User: The target is a CBS domain-containing protein from Pseudomonadota.

Target sequence: MATQMQGGGAQRSGGVLRDVMTAQPAFLTQDDTIKRAAELMAQLDVGALPVCDGRRLTGMVTDRDITVRCTAAGADPANTKVTQAMTQDVQWCSDDESVDTAREKMAAHQIRRLAVIDKDHQLVGMVSLGDLAVKTGDTGGAGEALEGVSQPAQPSR

Starting minibinder sequence: MSEEFKKALNELKDLVENGEIDLRELFRRGRAILDAAEDESAEVKRELYRRLFEILVEFIKKEEEKQ

Predicted complex (target, then binder):
């Protein structure tokens, strides 16, 4: 008859993405131009936007992709579609996956925003490292991911 | 980031703001900055991408004002 007195604090750090994601995220369509993407990124103050065909996630375009593609290929933002600039190696998680899986993927690919999809590969949300730390209350896991991005100073003596 | 990168970015920003540069020259100068930064840290490169993207957005806005 031992009563479990310890709360499940550790299990709360592993919540699922559908419970913490930003639902109904802004996105671009297959017909949008690089110019529209840059304008929308500036308006929303974000560095990455998902690209969809209908609601189906097909790619991700970043301010880095636009900068590199425009400088390297001379792409005209007004006449170049985002599908020509987006990364085909898009990273995403399913909405029933854990926060820890999302953190690991973002750290491994050095990305700050991650698309969240449903079972039909339709875009249902977005998450950021900051949102995951705040919404889950798990600063330890987020701290480890940010530590991988920010090199700490020399160890104290 | 180094003073040379800051100077190059500021010069490019001024040219865009003054309407003294076209898209081809903007891209050429942006690529030169990125090529010069090939051996820089990831942190420096990320800041350069961010600054160049902001300059591109300003250029787009200036071009729309000419419409």
């Amino acid at each position: 008859m031992a009563t479990q007195m310890q709360g499940g604090g550790a299990q709360r750090s592993g919540g699922v993405l559908r419970d913490v994601m930003t639902a109904q995220p802004a996105f671009l369509t297959q017909d949008d131009t690089i110019k529209r993407a840059a304008e929308l990124m500036a308006q929303l103050d974000v560095g990455a936007l998902p690209v969809c065909d209908g609601r189906r996630l097909t790619g991700m375009v970043t301010d880095r992709d636009i900068t590199v593609r425009c400088t390297a290929a001379g792409a005209d933002p007004a006449n170049t579609k985002v599908t020509q600039a987006m990364t085909q190696d898009v990273q995403w998680c399913s909405d029933d996956e854990s926060v820890d899986t999302a953190r690991e993927k973002m750290a491994a690919h050095q990305i700050r925003r991650l698309a969240v999809i449903d079972k039909d590969h339709q875009l249902v949300g977005m998450v950021s490292l900051g949102d995951l730390a705040v919404k889950t209350g798990d600063t330890g896991g987020a701290g480890e991911a940010l530590e991988g991005v920010s090199q700490p100073a020399q160890p104290s003596r | 980031m180094s003073e040379e990168f800051k100077k190059a970015l500021n010069e490019l920003k001024d040219l865009v703001e003054n309407g003294e540069i076209d898209l081809r020259e903007l891209f050429r100068r942006g690529r030169a900055i990125l090529d010069a930064a090939e051996d820089e840290s990831a942190e420096v490169k990320r800041e350069l991408y961010r600054r160049l993207f902001e300059i591109l957005v300003e250029f787009i806005k200036k071009e729309e004002e000419k419409q």

All structures and outcomes here come from computation, and none has been measured in the laboratory.

What happens with L56V and E64D, both in the binder's helix 3?

Model: This mutant is predicted to bind worse, so the starting design remains the parent sequence. Originally, L56 grazes target I66, C70 and P77, while E64 forms a salt bridge with target K35. Both substitutions shorten a side chain, but the mutant cannot be placed reliably on the target, so its contacts are unknown.

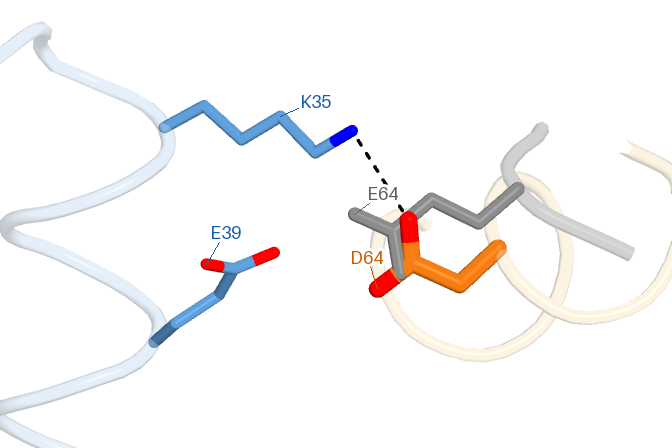
E64D beside target K35 and E39, with the old side chain gray, the new one orange and target residues blue. In every panel, a dashed line is a polar contact in that particular model; the discussion ignores those that don't recur across predictions.

User: What about F27A in helix 2?

Model: It is a far better predicted binder and becomes the parent sequence. F27 lies against target C70, T71, G74 and A75, whereas alanine only skims that stretch. Binder L26 and L52 now reach target T71, and binder I60 meets target P77. Removing the bulky ring may let the neighbouring side chains settle closer.

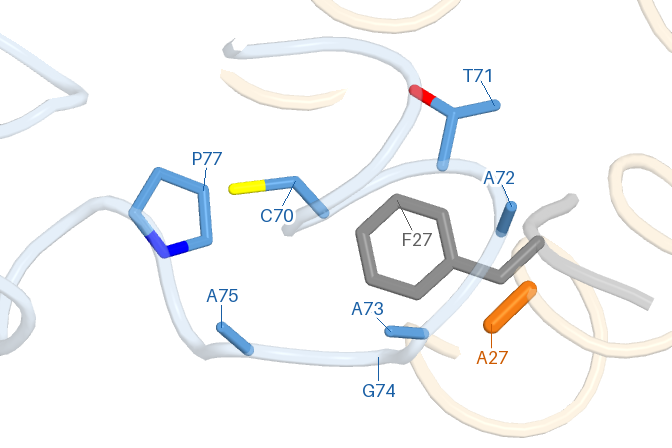
F27A with target C70 through A75 and P77.

User: Does the loop substitution I21V make a difference?

Model: Predicted binding is about the same, and I21 stays. Neither isoleucine nor the smaller valine makes a lasting contact with the target from here.

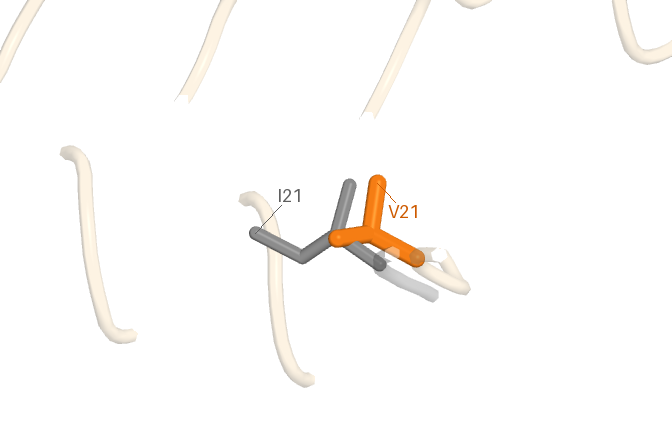
I21V, with no target residue near enough to show.

User: How do A42F and E64V fare together in helix 3?

Model: They are expected to reduce affinity sharply and are not kept. Binder position 42 has no consistent contact before or after. Valine, being uncharged, gives up the E64 salt bridge to target K35, and binder Y49 loses its hydrogen bond to target R64. Either substitution could be responsible for the decline.

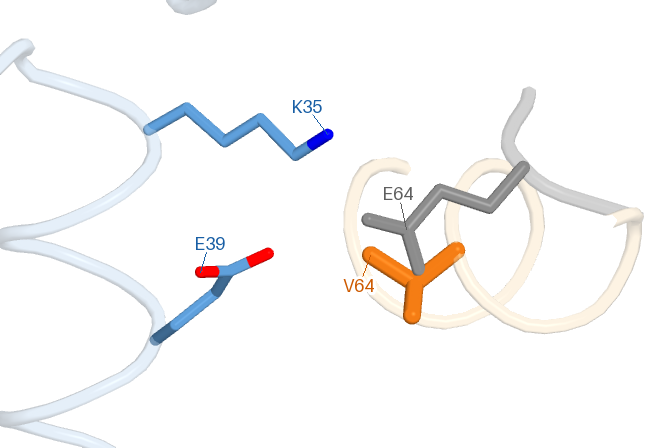
E64V near target K35 and E39.

User: And E47Q with K66R, in the same helix?

Model: This mutant is superior by the score, so both substitutions enter the parent sequence. Neither position holds a contact with the target, before or after. However, binder R50 gains salt bridges to target D45 and D63 and a hydrogen bond to the backbone of target V46, while binder Y49 slips off target V68. Removing a negative charge one helical turn from R50 might free it for the target's acidic residues, but the pair does not isolate E47Q.

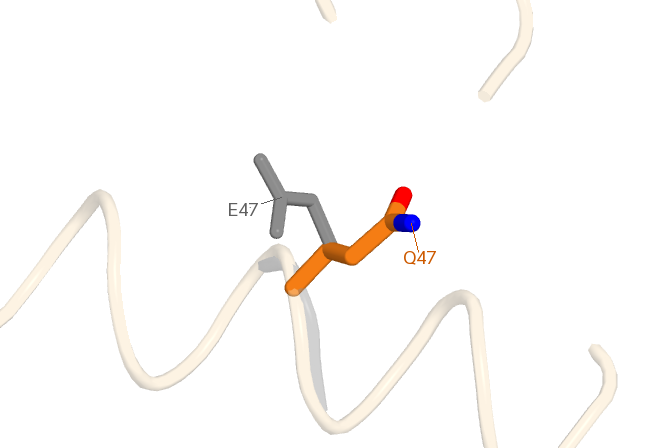
E47Q, with no target residue within drawing range.

User: What do A27S in helix 2 and Y49K in helix 3 do?

Model: The mutant is much less likely to bind, by the model, and is dropped. Serine adds a hydrogen bond to the backbone of target C70. Lysine still rests against target R64 but lacks the contacts Y49 makes with target T67. Binder L26 and L52 also leave target T71, and binder V57 leaves target A38. Lost packing seems to outweigh the new hydrogen bond, though each substitution's share is unknown.

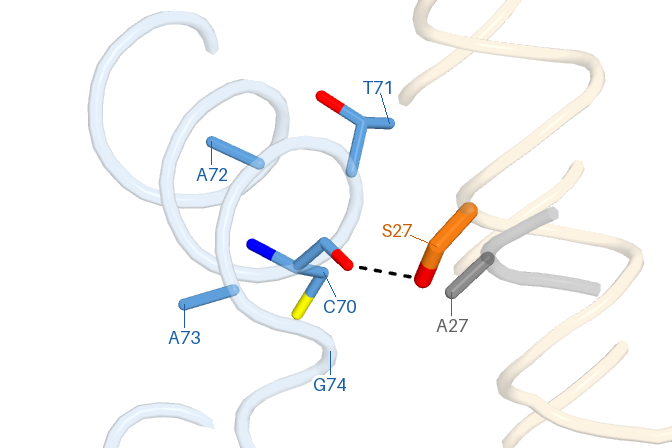
A27S alongside target C70 through G74.

User: How about E43Y and E64K in helix 3?

Model: They are roughly neutral by the score, so the parent sequence stands. E43 brushes target S150 and Q151, while tyrosine finds no stable partner, and binder R46 loses its packing against target R112. K64 stays against target K35 but forms its salt bridge with target E39, perhaps trading one charge pair for a comparable one.

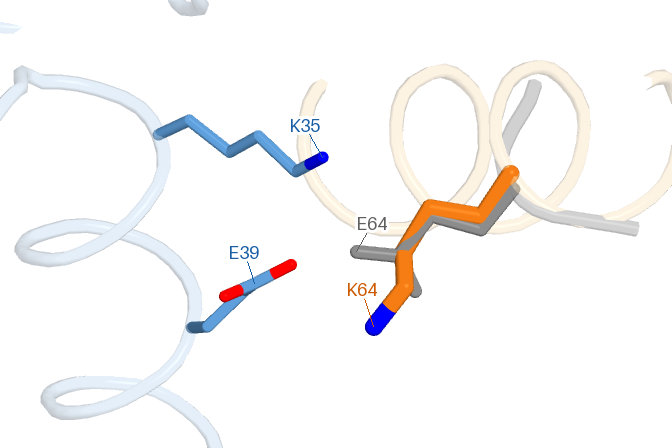
E64K with target K35 and E39.

User: What follows from R46Y with L56G, also in helix 3?

Model: This is a far poorer predicted binder, and neither substitution is retained. Tyrosine removes a positive charge beside target R112 but gives up the contacts of R46 with target A153 and Q154. Glycine loses the packing of L56 against target C70 and generally destabilizes helices. Helix 2 gains contacts around target T71, A72 and G74, yet binder R50 loses its hydrogen bond to target V46 and binder I60 leaves target E39. Helix 3 may be less well seated, through either change.

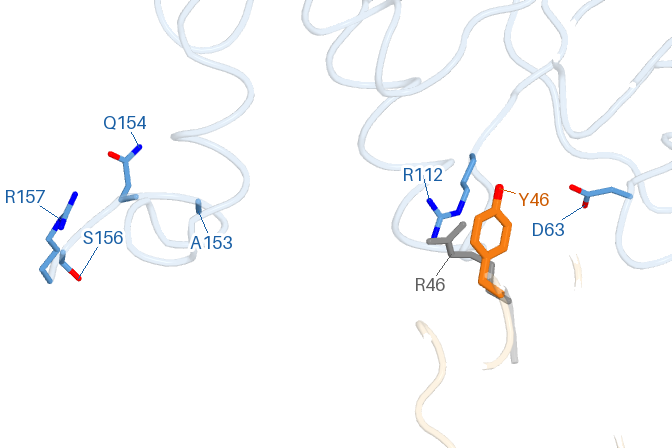
R46Y among target D63, R112, A153, Q154, S156 and R157.

User: What does F53Y do in helix 3?

Model: It is predicted to bind much worse, so F53 stays. Phenylalanine nestles among target A38, M41, D63 and I66, and the mutant yields no trustworthy bound arrangement to compare. Plausibly, this largely nonpolar site lacks the room or the hydrogen-bond partner that an added hydroxyl needs.

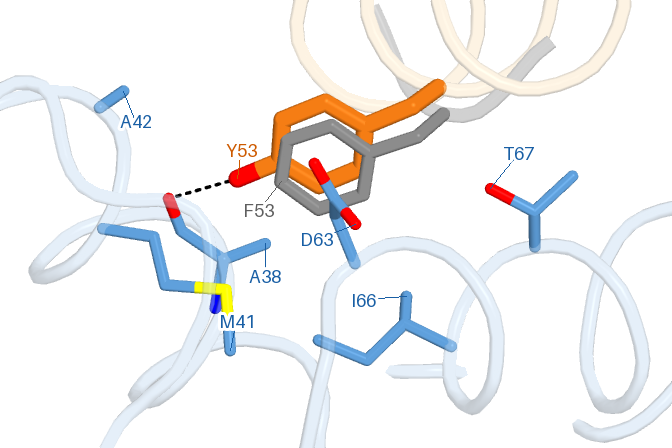
F53Y amid target A38, M41, A42, D63, I66 and T67.

User: And L26K in helix 2 with A42I in helix 3?

Model: The mutant is markedly inferior by the score and is set aside. L26 rests on target T71 and binder A42 on target P152, and neither replacement keeps its contact. Binder L23 also parts from target P77, and the backbone hydrogen bonds linking binder Y49 and F53 to target T67 disappear. A charge in place of leucine, extra bulk at position 42, or both may disturb the fit.

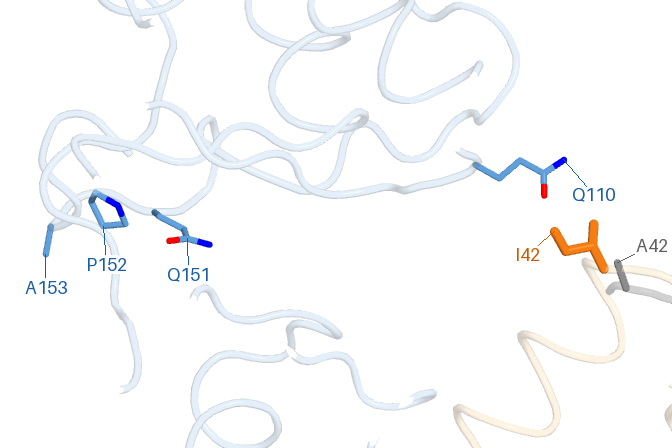
A42I near target Q110, Q151, P152 and A153.

User: What is the effect of G30T in helix 2?

Model: G30T is expected to enhance affinity and joins the parent sequence. Glycine hardly reaches target T71 and A72, while threonine sits against both. Binder L34 and Y49 gain packing with target V68, although some contacts with target T67 and T71 are lost elsewhere. A modest side chain probably fills space that glycine leaves empty.

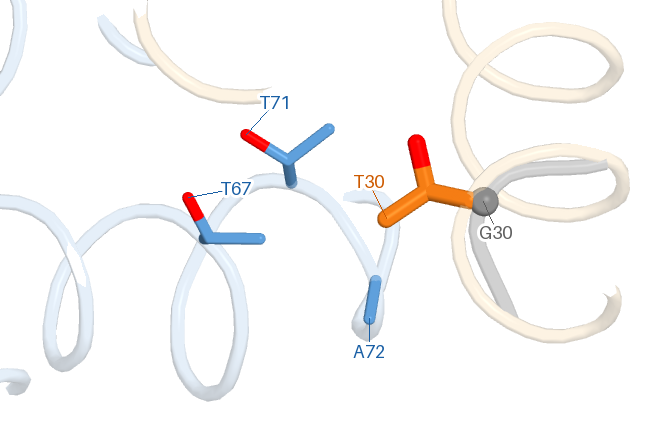
G30T facing target T67, T71 and A72.

User: What does E64D do on its own?

Model: Expected affinity hardly moves, and E64 is retained. Aspartate keeps the salt bridge to target K35 without packing against it, and binder I60 picks up target E39. This points toward L56V as the trouble in the earlier pairing, although the parent sequence has changed since.

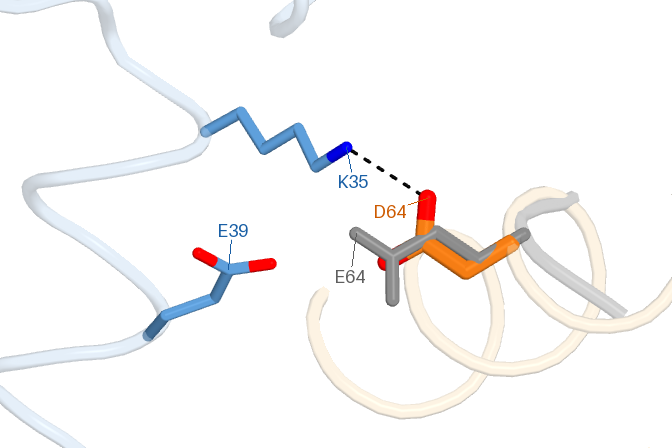
E64D next to target K35 and E39.

User: How does T30I compare?

Model: It is a poorer predicted binder, so threonine stays. Isoleucine contacts the same target residues, T71 and A72, but binder L26 loses its hold on T71. The larger side chain may crowd its neighbour, or the threonine hydroxyl may suit this partly polar spot better.

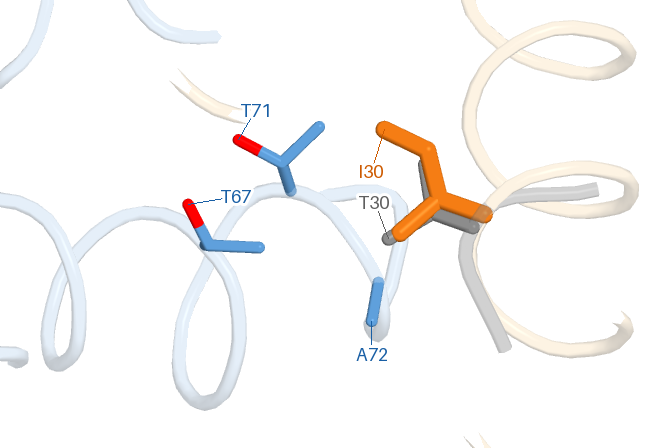
T30I opposite target T67, T71 and A72.

User: And E64K alone?

Model: This mutant is about as likely to bind, by the model, and the parent sequence is unchanged. Here lysine makes no persistent target contact, while binder I60 gains target E39. Losing the salt bridge to target K35 apparently costs little, which casts some suspicion on A42F in the earlier mutant containing E64V.

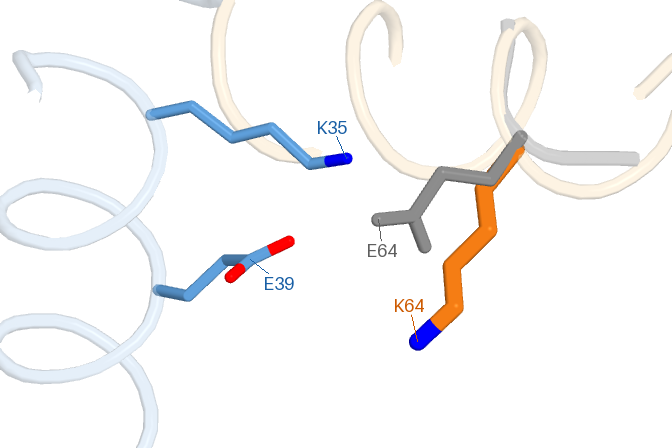
E64K shown with target K35 and E39.

User: What about F53V?

Model: It is level with the parent sequence by the score and is not adopted. Valine keeps target A38, D63 and I66 but no longer reaches M41. Binder Y49 shifts its packing from target V68 to D63 and T67, binder V57 gains target E39, and hydrogen bonds to target T67 and V46 are lost. The site seems to accommodate a smaller nonpolar side chain far more readily than tyrosine.

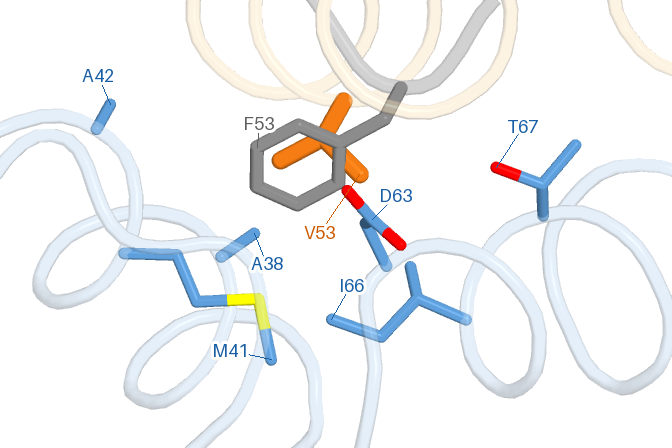
F53V surrounded by target A38, M41, A42, D63, I66 and T67.

User: Does D39G, in the loop before helix 3, change anything?

Model: Predicted affinity is similar, and D39 remains. Neither aspartate nor glycine engages the target in any sustained way, which fits the lack of effect.

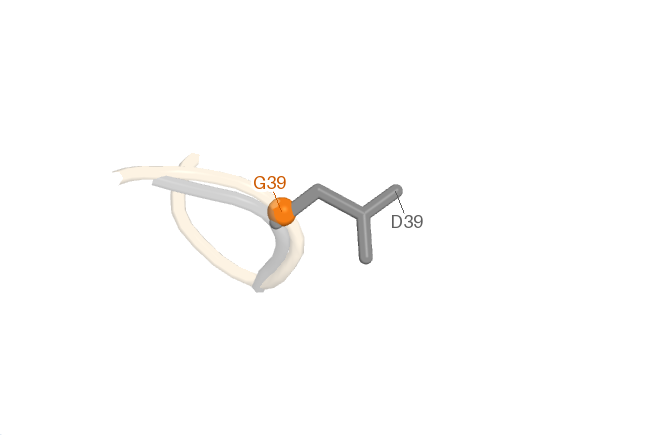
D39G, with no target residue close enough to appear.

User: How does E64R fare?

Model: It is predicted to bind about equally well, so E64 stays. Glutamate pairs with target K35 while lying near the like-charged target E39, and arginine does the reverse. Binder I60 also gains contact with E39. With opposite charges side by side on the target, either sign probably meets a similar balance of attraction and repulsion.

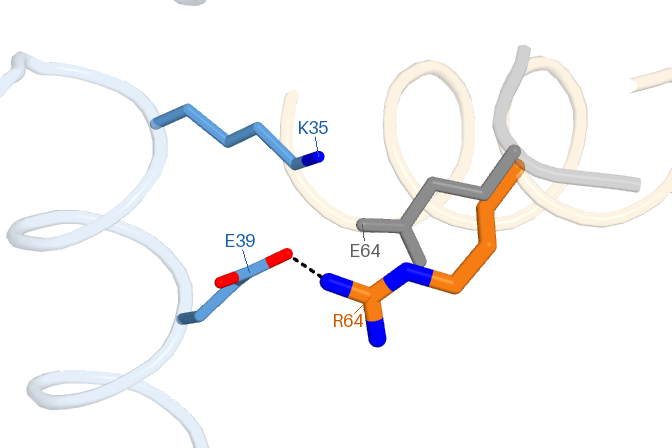
E64R beside target K35 and E39.

User: What happens with A27M in helix 2 and L52Y in helix 3?

Model: The pair is expected to reduce affinity greatly and is discarded. In the parent sequence, A27 lightly meets target T71, A72 and G74, and L52 lies against target T67. The mutant has no dependable predicted complex, so contacts cannot explain the result. Crowding at position 27 would agree with the gain from F27A, but the larger tyrosine could also be at fault.

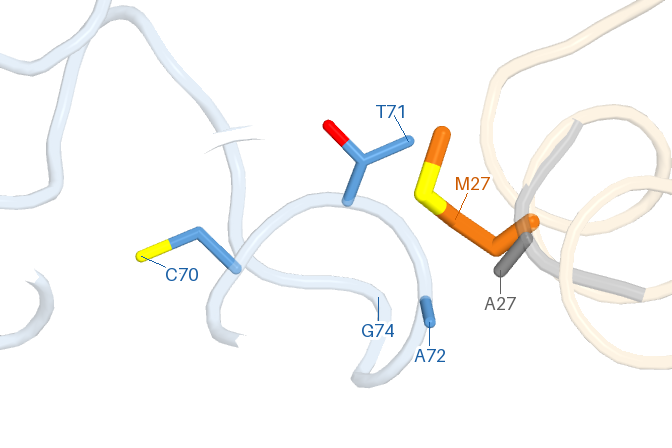
A27M near target C70, T71, A72 and G74.

User: Which design is best overall, and what does this target want from a binder?

Model: The best carries F27A, G30T, E47Q and K66R. It is predicted to bind far better than the starting design, with a confidently modelled interface.

Final sequence: MSEEFKKALNELKDLVENGEIDLRELARRTRAILDAAEDESAEVKRQLYRRLFEILVEFIKKEEERQ

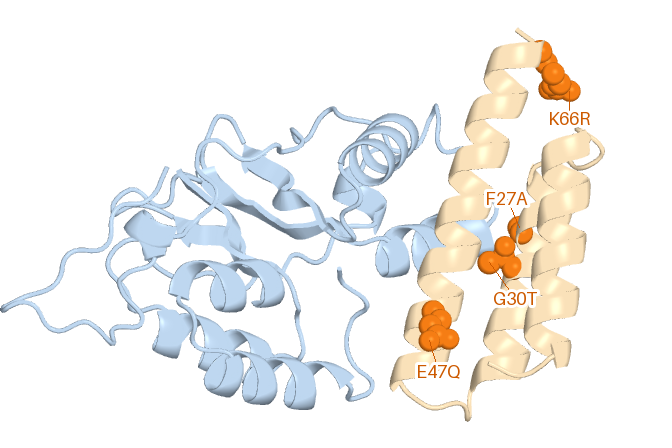
The final complex, with the target pale blue, the binder pale orange and side chains that differ from the start as orange spheres.

The predictions favor a largely nonpolar face on helix 3. Binder F53 sits among target A38, M41, D63 and I66, and valine is tolerated in its place. Around it, binder Y49 meets target R64, T67 and V68, binder L52 meets target T67, binder V57 meets target A38 and A42, and binder I60 meets target K35 and P77. Binder R50 supplies a positive charge for target D45 and D63, whereas the charge at binder position 64 matters little.

On helix 2, they favor a close fit around target T71 and A72: leucine at 26, a small alanine at 27, and threonine over glycine or isoleucine at 30. Binder R31 hydrogen-bonds to the backbone of target A72, while binder L23 and L34 extend the contact to target D76 and V68.

The clearest things to avoid in the binder are phenylalanine at 27 and tyrosine at 53. Bulk at 42, lysine at 26 or 49, tyrosine at 46 or 52, and shorter side chains at 56 also look unfavorable in the predictions, though that evidence comes only from paired substitutions.